The surface this binder covers on acyl carrier protein from Pectobacteriaceae is made of helices and an adjoining loop, where hydrophobic side chains lie among aspartates and glutamates. The binder is an 87-residue minibinder that meets this surface mainly with its first and second helices.

The target sequence: MDYTVVTHHDDDTLHTLLRDKLTAIGIDKGRITEIFQGAALFGAEGLLDSINIVSLIAVLSDHCETAYNLTGDLFDLTDDRVFDAFQNLTSLTAFLRERLHHG

The starting binder: MTPEELREAVAQYARILRALPRARRNIERAIRVYRARIAATGDGELLADPETILEILKGFHPQAIQMYERYLRTSRRLRAMAGLPPP

This is the structural model for those sequences.
């Protein structure tokens, strides 16, 4: 089998990234723990407010677009499916995995 | 804070300050797109309620502006601690 280098993003790698960026934008350890236990991210019961979401969009976009040479924005906010990504950690991880699948 | 931690913080804030204006512009563009979609007949092509999405985006917009100013102030403080010129 020919292993052409293709960037693959498993859940462990993405969860490490998400934990690092949540920490970087100032989310306390307790909320990060609840997020990784399945708490809602954004919305009426979400642990993150609009300030947190904008900061998270900015730091994830900067990291991923730089590190993986994306040909467009990580989060296309004109695509309504992007807003479903911020429901919880599972949906955000799945979104990132798919968006970053081909590097 | 160690000198290495300070250097990492300075670099991180520079990246965030680079990224936030683009996020603001993307939010502004998306607001225009959703306003147009709401005004147009036949918005059934969207997966979610476009008016709800527009209200979410209108909430994000002032935060993108406010956060840039907060990060700029912190970046100035960190750079002063490091003996670097302001951003």
């Amino acid at each position: 089998m020919d292993y052409t280098v293709v960037t693959h993003h498993d859940d462990d790698t993405l969860h490490t990234l998400l934990r690092d960026k949540l920490t970087a934008i100032g989310i306390d350890k307790g909320r990060i723990t609840e997020i990784f236990q399945g708490a809602a991210l954004f919305g009426a019961e979400g642990l993150l407010d609009s300030i947190n979401i904008v900061s998270l969009i900015a730091v994830l976009s900067d990291h991923c677009e730089t590190a993986y040479n994306l040909t467009g924005d990580l989060f296309d906010l004109t695509d309504d499916r992007v807003f479903d990504a911020f429901q919880n950690l599972t949906s955000l991880t799945a979104f990132l995995r798919e968006r970053l699948h081909h590097g | 804070m160690t000198p290495e931690e300070l250097r990492e913080a300075v670099a991180q804030y520079a990246r965030i300050l680079r990224a936030l204006p683009r996020a603001r512009r993307n939010i502004e563009r998306a607001i225009r797109v959703y306003r147009a979609r709401i005004a147009a007949t036949g918005d059934g092509e969207l997966l979610a309620d476009p008016e709800t999405i527009l209200e979410i985006l209108k909430g994000f917009h002032p935060q993108a502006i406010q956060m840039y100013e907060r990060y700029l102030r912190t970046s100035r403080r960190l750079r002063a601690m490091a003996g670097l010129p302001p951003p």

All structures here are modeled, and every effect on binding is a computed estimate that no experiment has tested. Each step makes one or more replacements in the incumbent, the best design so far, and is judged against it. Replacements are always in the binder.

Step 1 is D49R/Q63A, which seems to help predicted binding a great deal and becomes the incumbent. Both positions are in helix 2. Binder D49 has no lasting contact with the target, whereas R49 forms salt bridges with target D80 and D84, lies against D80 and hydrogen bonds to its backbone. Binder Q63 rests on target S50 and I51, and the smaller A63 keeps both while adding V54. Elsewhere, binder A19 loses touch with target A58, and binder A48 loses its backbone hydrogen bond to target D80.

Either replacement could explain the gain. One removes a negative charge near an acidic patch, and the other may let the helix settle closer to a hydrophobic one. This step cannot separate them.

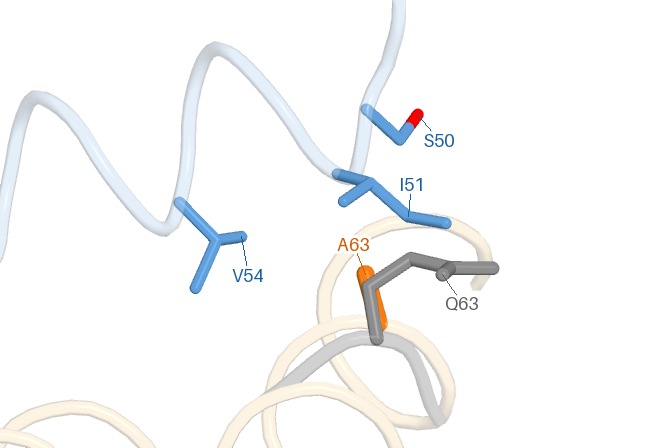
Q63A beside target S50, I51 and V54, with the old side chain in gray, the new one in orange and target residues in blue. Throughout, dashed lines are the polar contacts of just the one model drawn; the text counts only contacts that most of the models share.

Step 2 is R49A, which our computational screen predicts will leave binding about unchanged, so R49 stays. Alanine gives up all of the arginine's contacts with target D80 and D84, while binder A19 regains target A58. The salt bridges look impressive but appear to add little, perhaps because exposed charges are already well satisfied by water. The earlier gain more likely comes from losing the aspartate, from Q63A, or from both.

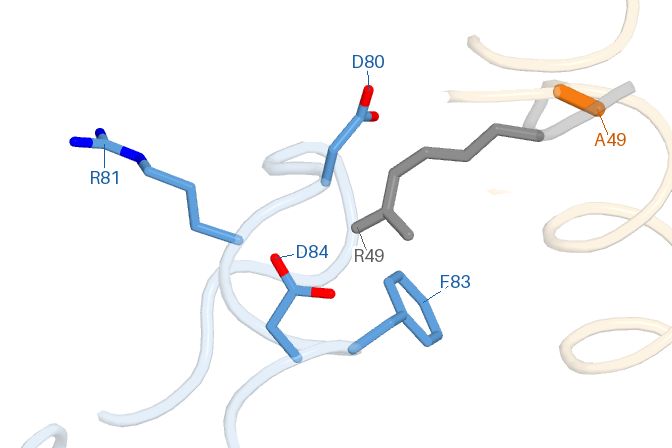
R49A beside target D80, R81, F83 and D84.

Step 3 is A23L. All told, this variant is expected to bind the target more strongly, and it becomes the incumbent. Binder A23, in helix 1, makes no consistent contact, but leucine reaches target I57. The likely benefit is that a longer hydrophobic side chain fills spare room and shields nonpolar surface from water.

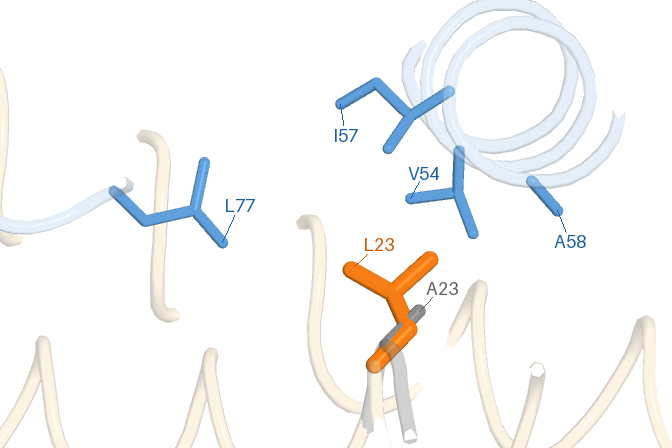
A23L with target V54, I57, A58 and L77.

Step 4, I53N/A64F in helix 2, seems not to matter for modeled binding and is not kept. Binder I53 lies against target D80 and F83; asparagine still touches F83 and now hydrogen bonds to D80. Binder A64 only grazes target V54, while phenylalanine sits firmly on it. Binder Y34 also gains target F83, but binder I16 loses target V59 and binder A63 loses target V54. The replacements may each be neutral, or one may cancel the other.

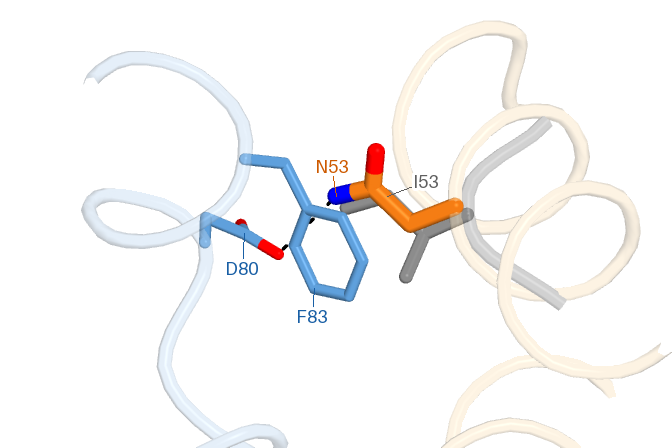
I53N in the binder, next to target D80 and F83.

Step 5 is V10I/A11E, and the screen predicts essentially unchanged binding, so the incumbent stands. Neither of these helix 1 positions engages the target before or after. That probably explains why some extra bulk and a new negative charge are tolerated.

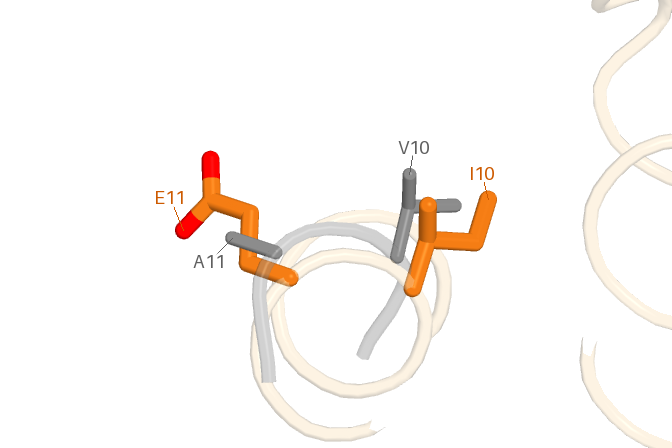
V10I/A11E, with no target residue near enough to be drawn.

Step 6 is L20F. This variant is computed to bind far more weakly, and leucine stays. Binder L20, in helix 1, just brushes target A58. Phenylalanine presses against it, and the binder shifts on the target. Contacts are lost along both helices: binder R15 no longer lies against target D62, binder N26 loses its hydrogen bond to target D73, and binder Q66 leaves target I51. The ring seems too bulky for the space. A light contact does not always mean there is room to grow.

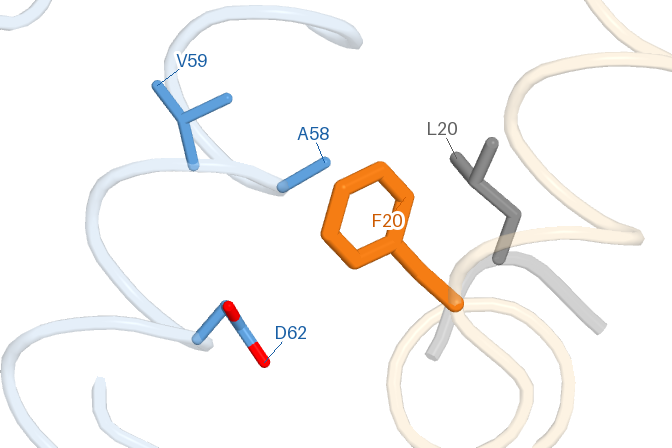
L20F with target A58, V59 and D62.

Step 7, L84R, seems to hurt predicted binding severely and is dropped. Binder L84 sits in a loop near the C terminus and has no regular partner on the target. With arginine there, the binder cannot be placed on the target with any certainty, so contacts do not explain the result. One possibility is that the leucine supports the binder's own fold.

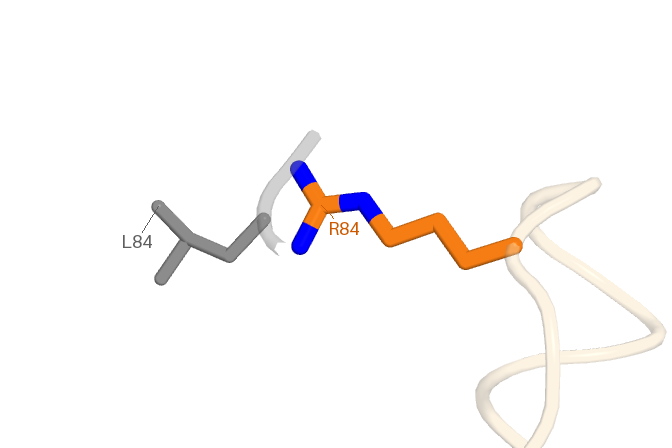
L84R laid onto the earlier design's pose, with no target residue near enough to be drawn.

Step 8 is F60Y, predicted in our screen to leave binding much as it is, so the incumbent keeps phenylalanine. Binder F60, in helix 2, nestles among target F42, S50, I53 and V54, and tyrosine touches the same residues. The shared aromatic ring appears to do the work, with the added hydroxyl neither useful nor in the way.

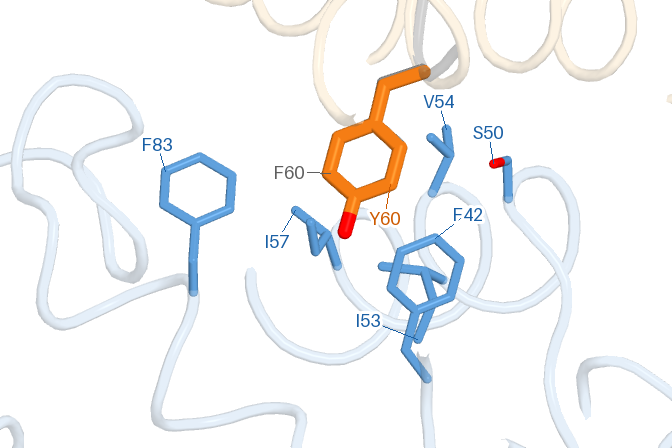
F60Y among target F42, S50, I53, V54, I57 and F83.

Step 9 is F60A. On balance, the variant is expected to bind more weakly, and it is set aside. Alanine keeps only a faint touch on target V54 and loses F42, S50 and I53. A hydrogen bond gained between binder Y34 and the backbone of target T78 does not make up for that. Together with the tyrosine result, this suggests that the largely hydrophobic patch needs a big side chain to cover it.

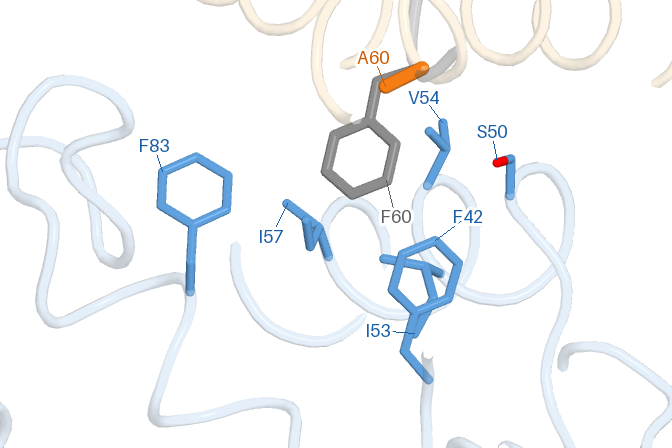
F60A among target F42, S50, I53, V54, I57 and F83.

Step 10, R29E, seems to make little difference to computed binding and is not carried forward. Binder R29, in helix 1, skims target D76 and T78, while glutamate settles against T78. Nearby, binder N26 trades its hydrogen bond to target D73 for bonds to target D76 and the backbone of L77, and binder A30 gains target T78. Binder I16 loses target V59, and binder R37 loses its hydrogen bond to the target T78 backbone. Reversing the charge has no clear cost, which suggests that the arginine gets little from its acidic neighbor.

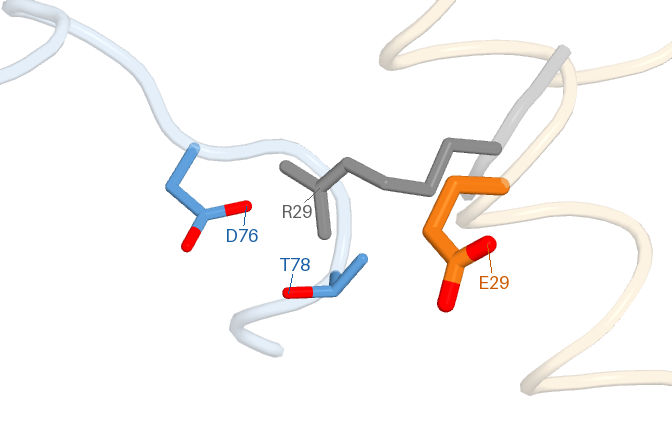
R29E beside target D76 and T78.

Step 11 is M1P/F60A, which the screen predicts will weaken binding, so the incumbent holds. Binder position 1, at the tip of the chain, has no steady contact as either methionine or proline. Binder A60 again leaves the patch formed by target F42, S50, I53 and V54 almost untouched. Since F60A alone is also unfavorable, the missing ring is enough to account for this outcome.

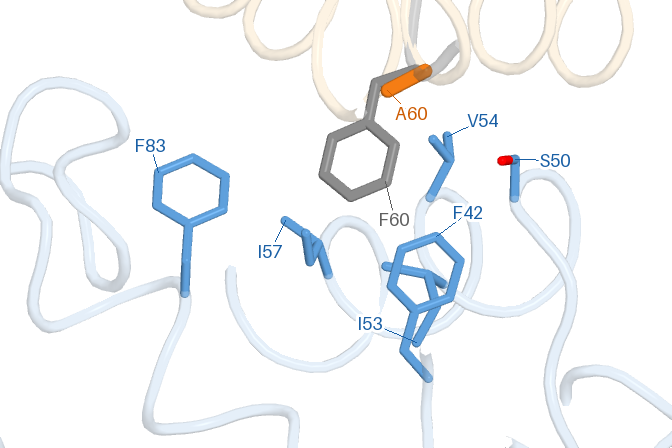
The F60A replacement of M1P/F60A, with target F42, S50, I53, V54, I57 and F83.

Step 12 is R29Q. All told, the variant is modeled to bind about as well as the incumbent, and R29 remains. Glutamine leans on target T78 as glutamate does, with the same gains and losses at binder I16, N26, A30 and R37. Positive, negative and neutral side chains fare alike here, so charge at this position seems unimportant.

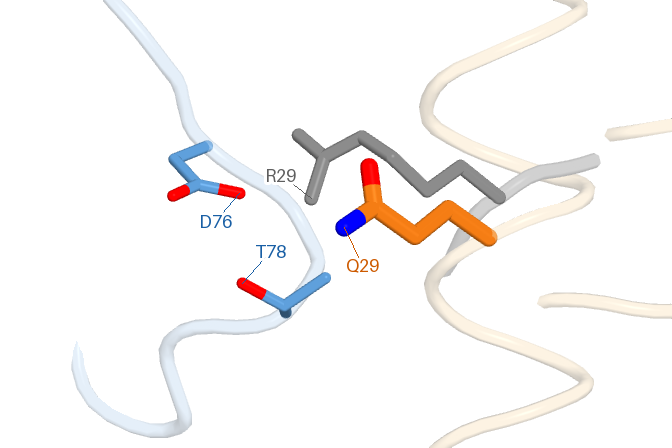
R29Q beside target D76 and T78.

Step 13, A30Y, seems to do major harm to predicted binding and is discarded. Binder A30, in helix 1, sits directly against target L77. The tyrosine variant yields no trustworthy arrangement of the complex, so its contacts cannot be described. A reasonable inference is that the helix passes so close to the target loop that a methyl group fits and an aromatic ring does not.

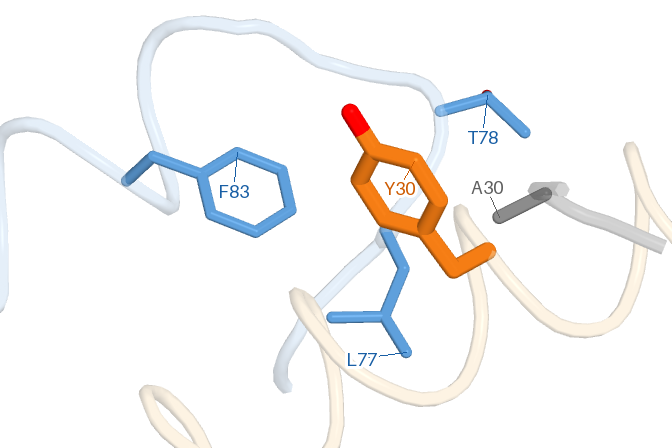
A30Y laid onto the earlier design's pose, with target L77, T78 and F83.

Step 14 is A19I, which our screen predicts will strengthen binding, and it becomes the incumbent. Going into this step, binder A19 in helix 1 has no persistent contact. Isoleucine spans target A58, S61 and D62, plausibly closing a gap between the two helices. Even polar residues such as serine and aspartate offer carbon atoms for a hydrophobic side chain to rest on.

Binder N26 again moves from target D73 to D76 and the L77 backbone, and binder A30 gains target T78. Binder I16 loses target V59, and binder Y34 loses target T78. Most of these shifts also accompany the neutral replacements at position 29, so the isoleucine's own packing is the likelier source of the gain.

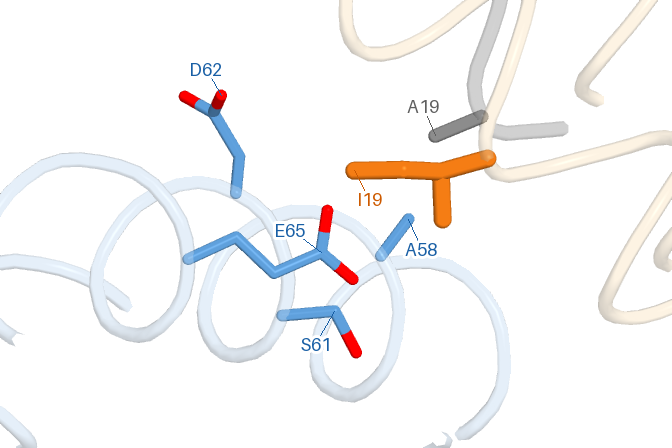
A19I with target A58, S61, D62 and E65.

Step 15 is Y34N/M67Q. Overall, this variant is expected to bind much like the incumbent, and neither replacement is kept. In helix 1, binder Y34 rests on target D80, a contact that the shorter asparagine loses. In helix 2, glutamine preserves the contact of binder M67 with target I51 and adds a hydrogen bond to target S55. A loss may be offsetting a gain, or both changes may be unimportant.

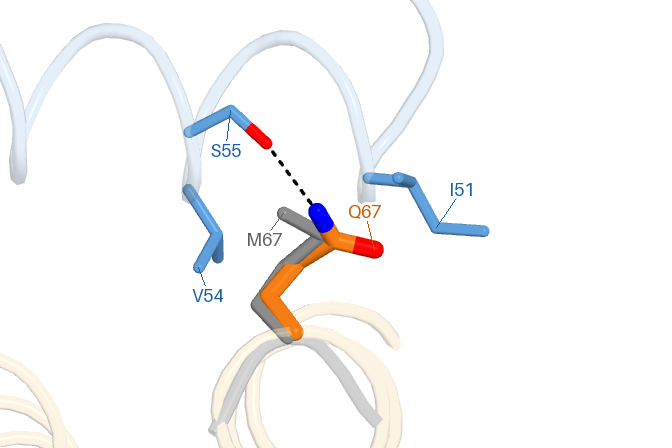
M67Q with target I51, V54 and S55.

Step 16, R15I, seems to hurt modeled binding, so arginine stays. Binder R15, in helix 1, lies along target D62 and T66 and forms a salt bridge with D62. Isoleucine still touches D62 but loses both the salt bridge and T66. Unlike the arginines at binder positions 29 and 49, this one appears to contribute, through its charge, its reach or both.

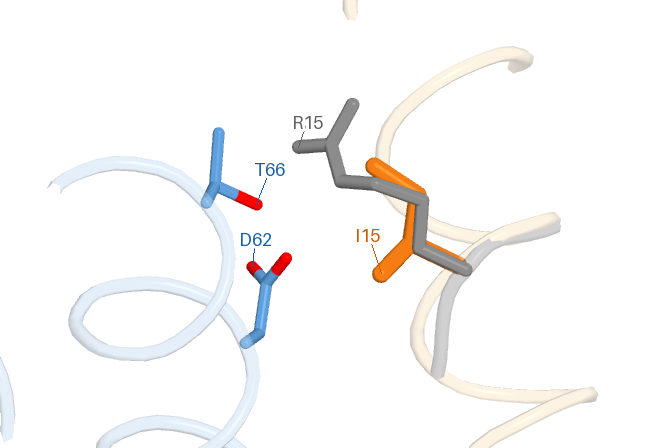
R15I beside target D62 and T66.

The best design overall is the incumbent from step 14, which carries A19I/A23L/D49R/Q63A and is predicted to bind far better than the start, with a confidently modeled interface.

Its sequence: MTPEELREAVAQYARILRILPRLRRNIERAIRVYRARIAATGDGELLARPETILEILKGFHPAAIQMYERYLRTSRRLRAMAGLPPP

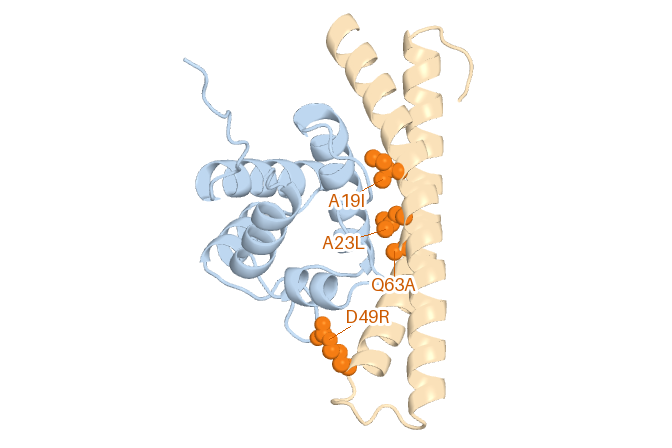
The whole final complex, with the target in pale blue, the binder in pale orange and the side chains that differ from the start as orange spheres.

Against this target, the predictions favor hydrophobic side chains sized to the space available. On binder helix 1, that means isoleucine at 19 against target A58, S61 and D62, and leucine at 23 against target I57, both preferred to alanine. It also means keeping leucine at 20 opposite target A58 and alanine at 30 opposite target L77. On helix 2, the predictions favor an aromatic ring at 60, either phenylalanine or tyrosine, over target F42, S50, I53 and V54. Binder I53, I56 and L57 extend that packing around target F83, though none is tested alone. Alanine at 63 suits the best design, but its benefit is never separated from the removal of D49.

Charge matters more selectively than the acidic surface might suggest. The predictions favor arginine at binder 15, paired with target D62, yet accept arginine or alanine at 49 and every charge tried at 29. What they disfavor is aromatic bulk at binder 20 or 30, alanine in place of the ring at 60, isoleucine in place of R15, and arginine in place of L84, a residue that seems to matter even without a steady contact with the target.